How can a small helical protein hold on to a surface where oily and charged side chains lie close together? Nonpolar groups favor burial, while charged groups give up water reluctantly unless they find a partner. That is the problem posed by this target, a nuclear transport factor 2 family protein from Thalassobaculum sp.

Target sequence: MSGDHDYRWIAEAYVSAFNGRDLERLAALFTETVSLRDWSLDVHGREAVLQANRDMFAATESIEASILKSVVEDRTVVLELVIVVNRTERLAVVDVLEFDASGRLLAIRAYKS

Starting binder, 82 residues: MAEELSKEERRELIRKLVRALREFAANPEDDRASVARFLRRVARRLGDEEVEELVRRAFIAFFDEDYEEGERLLRKIEAYLD

Predicted complex (target, then binder):
């Protein structure tokens, strides 16, 4: 059972900001100490995580994540995603999102199949 | 649970959703987790998947400071009041 907060909709807002390539909205979701770990990167700090997103947006013509399933436990949201890159490449990805009490991201861990 | 709500009870819940969304739109950086929890709980009491989807989309729109889309969605929710 979730506590006083349900972070699922905030995780959905994160995906919406990502799909919009909206660095300002992504920045608003990050704590100062946010980390991003995926299959290529392990970066720490709000500016480094923003830069990683900026670089990815610059390297892609389009990138769109769709949520197949979400699971919430406490302040952790796990998202099963399909990410379509340049409208042709499909990636099966799992994101683990850790939030602070106010709904800002402390950690993003991404795993692809 | 939707089947057990009177028309007036249903309208009251919709008014609560509209009020909460407007307050969130005015201060989208404050207490996002609590706002999301409140909206979701109230929308689930309605048992109306269409309204819940509109509320979710409006929350995300206002969170993203897309006020034009948020207001458009809010007006759709208000239409349930007749």
């Amino acid at each position: 059972m979730s506590g006083d907060h349900d972070y699922r909709w905030i995780a959905e807002a994160y995906v919406s900001a990502f799909n919009g390539r909206d660095l300002e909205r992504l920045a608003a979701l990050f704590t100062e100490t946010v980390s991003l770990r995926d299959w290529s990167l392990d970066v720490h700090g709000r500016e480094a995580v923003l830069q990683a997103n900026r670089d990815m947006f610059a390297a892609t013509e389009s990138i769109e994540a769709s949520i197949l399933k979400s699971v919430v436990e406490d302040r952790t949201v796990v998202l099963e995603l399909v990410i379509v890159v340049n409208r042709t490449e499909r990636l099966a990805v799992v994101d683990v999102l850790e939030f602070d009490a106010s709904g800002r991201l402390l950690a993003i861990r991404a795993y692809k199949s | 649970m939707a089947e057990e709500l009177s028309k007036e009870e249903r309208r009251e819940l919709i008014r609560k959703l509209v009020r909460a969304l407007r307050e969130f739109a005015a201060n989208p950086e404050d207490d996002r987790a609590s706002v999301a929890r409140f909206l979701r709980r109230v929308a689930r009491r309605l048992g109306d998947e269409e309204v819940e989807e509109l509320v979710r989309r409006a929350f995300i729109a206002f969170f993203d400071e897309d006020y034009e889309e948020g207001e458009r969605l809010l007006r759709k929710i208000e239409a349930y009041l007749d």

All structures and binding changes here are computed from a model of each interface, and none is measured. The starting binder has no reliably predicted position on the target. Each mutant is compared with the parent, the best design up to that point.

How does a mutant with A to V at position 33 and E to L at position 52 stack up against the parent?

Prediction: Ahead of it. The binder now settles into a defined pose. Its V33, in helix 2, rests against target D6, Y7, I10 and S102, and its L52, in helix 3, meets target W9. Added nonpolar surface plausibly helps, though neither substitution can be credited alone. Both carry forward.

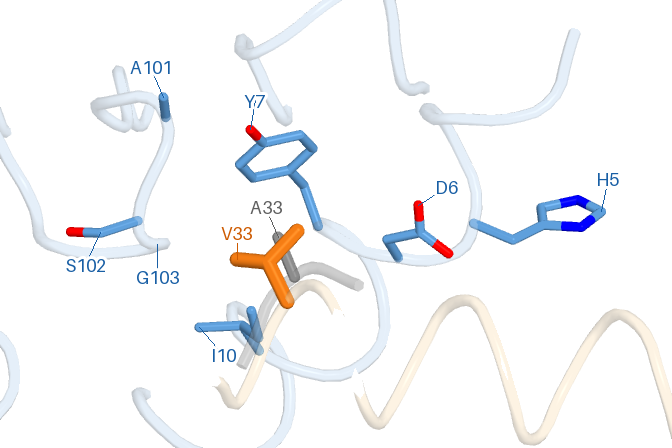
A to V at position 33 near target D6, Y7, I10 and S102, with the old side chain gray, the new one orange and target residues blue. These views use one predicted model apiece and draw its polar contacts as dashes; the text goes by what most predictions agree on, which may be fewer bonds.

Would D to M at position 64 tighten or loosen the grip?

Prediction: Tighten it greatly. In helix 3, binder D64 hydrogen bonds to target S16, whereas M64 lies across target S16, A17, D22 and R25. A flexible, uncharged chain probably suits this patch better than an acid close to the target's D22. Binder R41 also gains a salt bridge to target D4. This mutant becomes the parent.

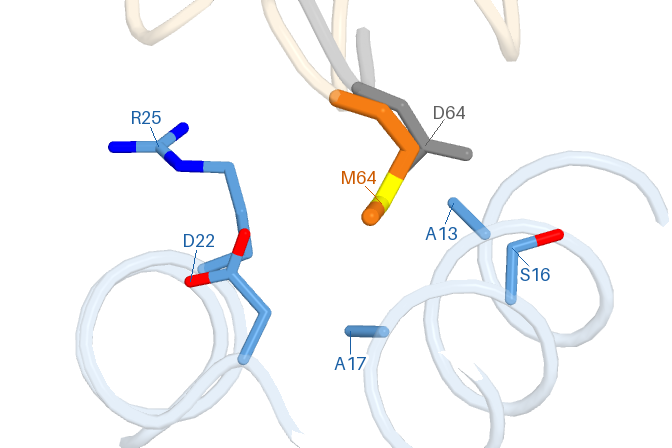
D to M at position 64, with target S16, A17, D22 and R25.

A quick check on R to L at position 56 with E to K at position 65: gain, loss or wash?

Prediction: A large loss. Binder L56 still touches target W9 but cannot keep the arginine's salt bridge to target E12. In a binder loop, K65 puts a positive charge beside target R25, which E65 pairs with. Either broken bridge could be responsible.

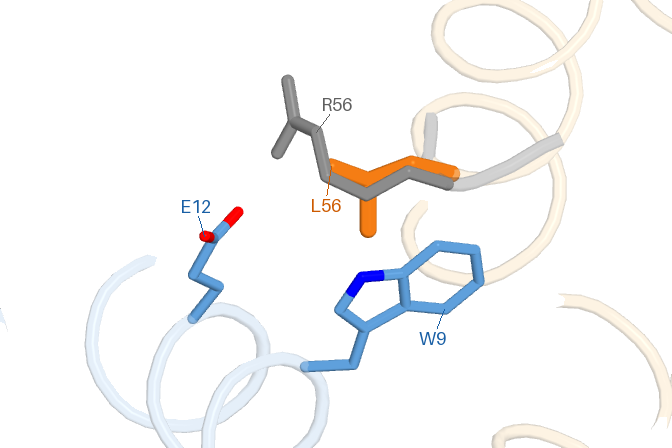
R to L at position 56, with target W9 and E12.

Is F to M at position 59 something I'd regret ordering?

Prediction: Probably, as binding gets much worse. Binder F59, in helix 3, sits against target W9 and I10, and with methionine the model finds no dependable pose. Both side chains are nonpolar, so the ring's broad, rigid shape seems to matter.

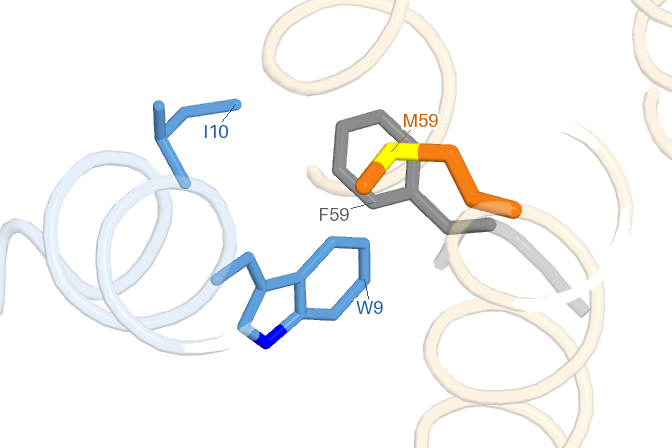
F to M at position 59, with target W9 and I10.

Where does R to V at position 56 stand relative to the parent?

Prediction: Far behind it. The binder's arginine both leans on target W9 and pairs with target E12, and with this substitution alone the pose becomes uncertain. Short, uncharged valine presumably cannot do that double job.

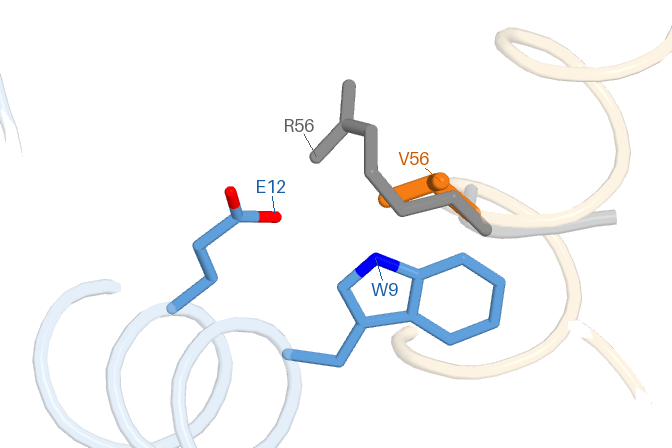
R to V at position 56, with target W9 and E12.

Would E to V at position 29 with F to E at position 63 strengthen or weaken the hold?

Prediction: Weaken it sharply. Binder loop residue E29 only grazes target R25, and V29 makes no lasting contact. Binder F63 covers target A13 and L29, with a backbone hydrogen bond to target R25, while E63 retains only A13. Replacing a ring with a charge on this nonpolar patch is the likelier cause.

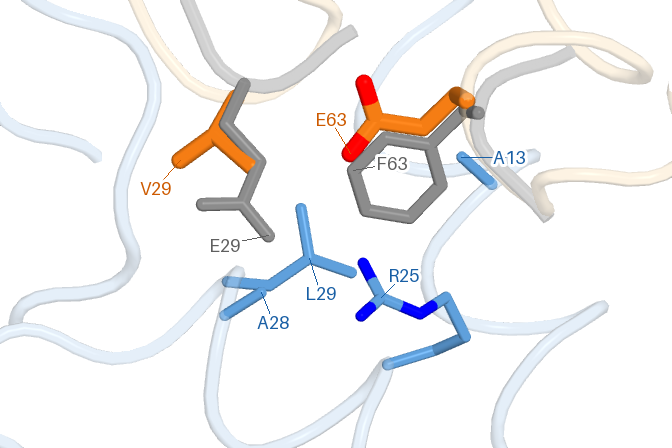
F to E at position 63 and E to V at position 29, with target A13, R25, A28 and L29.

Is F to A at position 59 with M to W at position 64 a gain, a loss or a wash?

Prediction: A heavy loss. Binder A59 reaches target W9 but no longer I10. Binder W64 gives up target S16 and D22, touching A13, A17, R25 and L29 and hydrogen bonding to the A13 backbone. The pose shifts, perhaps because bulk is removed in one place and added in another.

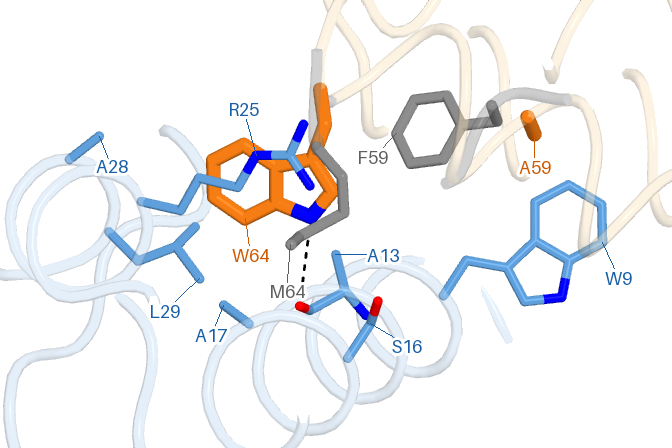
M to W at position 64 and F to A at position 59, with target W9, A13, A17, R25 and L29.

Would I regret ordering R to E at both positions 41 and 56?

Prediction: Likely so, since binding falls steeply. The parent's R41 and R56 form salt bridges with target D4 and E12, respectively. Glutamates would face those acids with like charges, which may explain why no convincing pose remains.

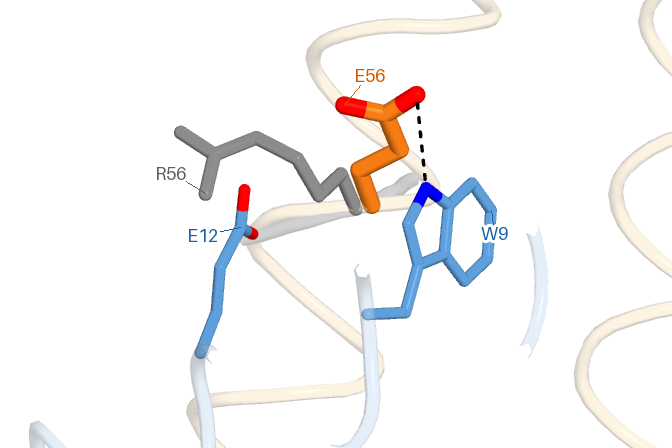
R to E at position 56, with target W9 and E12.

How does R to K at position 40 with L to P at position 52 compare with the parent?

Prediction: Behind it. In helix 2, binder K40 still touches target D6 and W9 and adds a hydrogen bond to the target's H5 backbone, but the arginine's salt bridge to D6 is gone. Binder P52 loses the leucine's contact with W9, and proline may also distort helix 3. The bridge from binder R41 to target D4 disappears too.

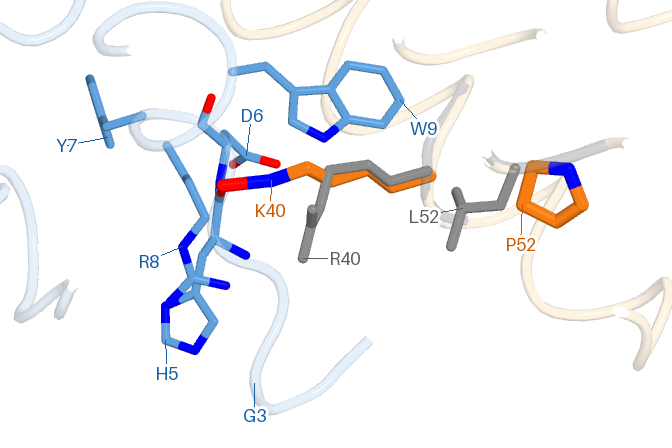
R to K at position 40 and L to P at position 52, with target H5, D6 and W9.

Does L to I at position 39 tighten or loosen the grip?

Prediction: Neither, most likely. Both side chains reach target W9 from the binder's helix 2, and their similar size and oiliness apparently serve equally well. The parent keeps L39.

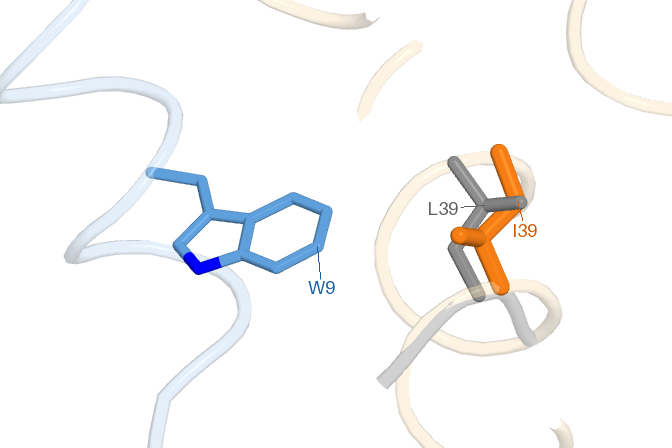
L to I at position 39, with target W9.

Gain, loss or wash for E to K at position 29 with R to N at position 40?

Prediction: Loss. Binder K29 gives up the glutamate's faint contact with target R25. Binder N40 touches target H5 and W9 but leaves D6, forfeiting the salt bridge. That lost pairing is a plausible cause, although the two substitutions cannot be separated.

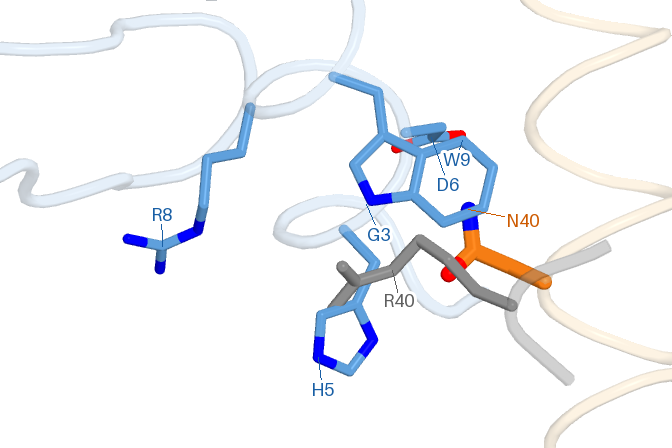
R to N at position 40, with target H5, D6 and W9.

Would ordering R to Y at position 56 be cause for regret?

Prediction: Probably, because binding gets worse. Binder Y56 lies against target W9 and E12 and hydrogen bonds to E12. It keeps a pose where valine does not, yet a neutral hydroxyl seems an incomplete replacement for the arginine's charge.

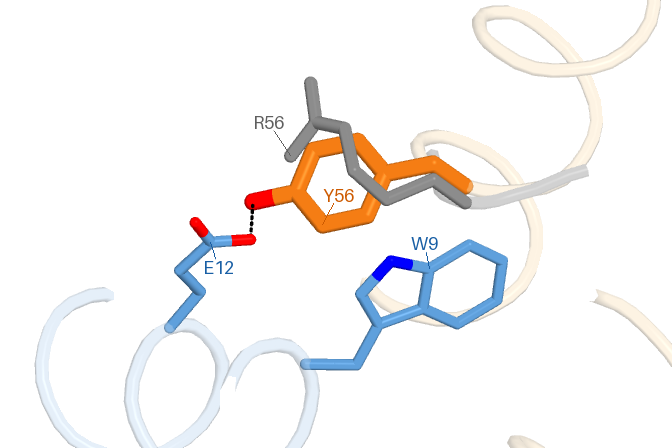
R to Y at position 56, with target W9 and E12.

How does E to N at position 29 measure up to the parent?

Prediction: Roughly level. Binder N29 hydrogen bonds to target R25, which the glutamate only brushes. Such a bond from a loop may be worth little when water competes for it. The parent keeps E29.

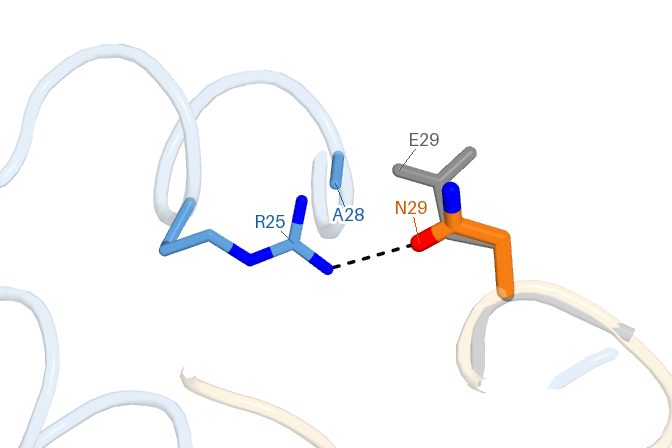
E to N at position 29, with target R25 and A28.

Would V to T at position 55 with F to W at position 63 firm up or relax the hold?

Prediction: Relax it. In helix 3, binder V55 sits against target W9, while the more polar T55 scarcely reaches it. Binder W63 keeps the phenylalanine's contacts and adds target A28. Poorer cover of W9 or an oversized ring could each explain the decline.

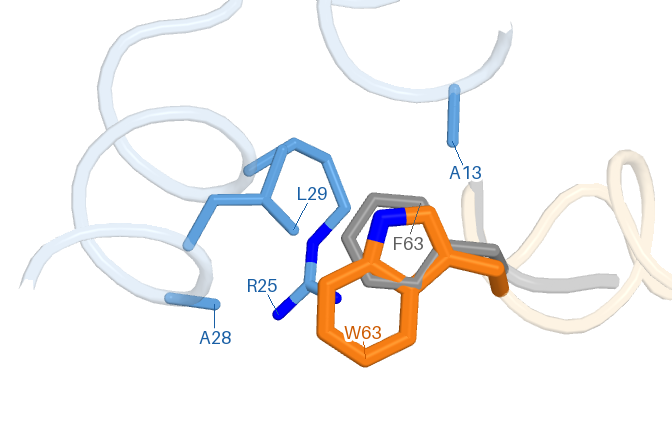
F to W at position 63, with target A13, R25, A28 and L29.

What about E to N at position 4 with V to Q at position 33: gain, loss or wash?

Prediction: Gain. Binder position 4, in a loop, has no persistent target contact before or after. Binder Q33 keeps the valine's contacts with target Y7 and S102 and adds a backbone-to-backbone hydrogen bond with S102. Since that bond uses no side chain, glutamine may help by letting the helix seat differently, though its share of the gain is unknown. Both substitutions carry forward.

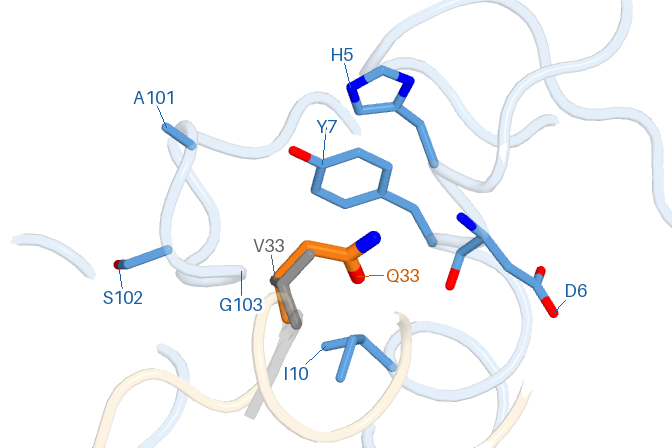
V to Q at position 33, with target Y7 and S102.

Is R to E at position 56 with F to H at position 59 an order I'd regret?

Prediction: Probably, as binding is far weaker and the pose is no longer trustworthy. Binder E56 would bring an acid to target E12 in place of a salt bridge, and H59 offers target W9 and I10 a smaller, more polar ring. The parent stands.

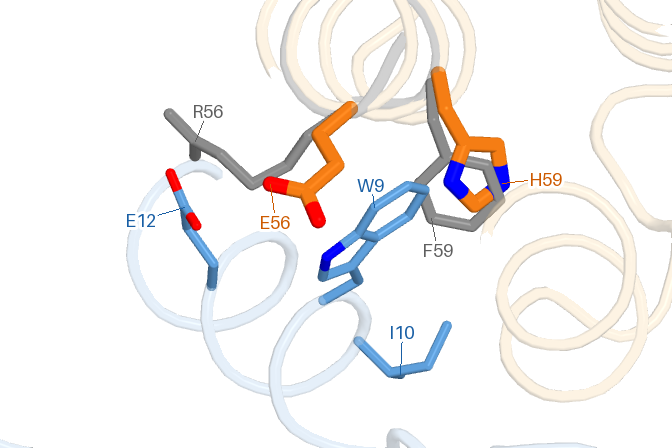
R to E at position 56 and F to H at position 59, laid onto the earlier design's pose, with target W9, I10 and E12.

The best design overall carries E to N at position 4, A to Q at position 33, E to L at position 52 and D to M at position 64. It is predicted to bind far better than the start, with a confidently modelled interface.

Final binder: MAENLSKEERRELIRKLVRALREFAANPEDDRQSVARFLRRVARRLGDEEVLELVRRAFIAFFMEDYEEGERLLRKIEAYLD

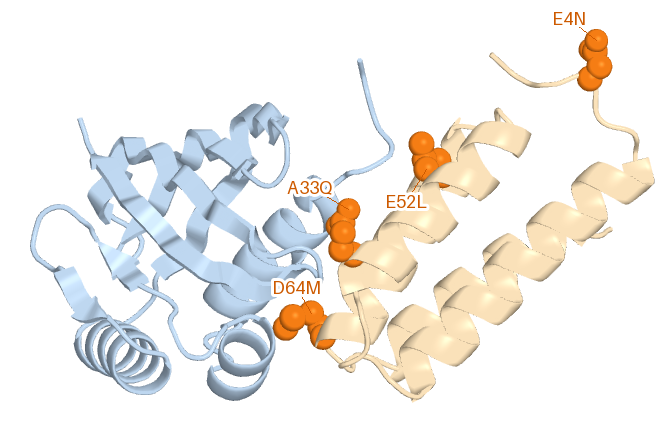
The whole final complex, with the target pale blue, the binder pale orange and the side chains that differ from the start as orange spheres.

What does this target want from a binder?

The predictions favor nonpolar cover for target W9, supplied by binder L39, L52, V55 and F59, with isoleucine tolerated at 39. Position 59 does best as phenylalanine, which also reaches target I10. Further along, they favor the binder's F63 over target A13 and L29, and its flexible M64 across target S16, A17 and R25.

Around that core, they favor complementary charges. Binder R56, which pairs with target E12 while touching W9, outperforms every replacement tried. Binder R40, R41 and R44 face the target's acidic stretch at D4 and D6, and binder E29 and E65 pair with target R25, although asparagine does about as well at 29. Binder Q33 holds the edge at target Y7 and S102.

The predictions argue against replacing R56 or F59 and against an acid at 64. With less certainty, because these substitutions come in pairs, they also disfavor proline at 52, polar side chains at 55 or 63, tryptophan at 63 or 64, loss of R40, and charge reversals at 41 or 65.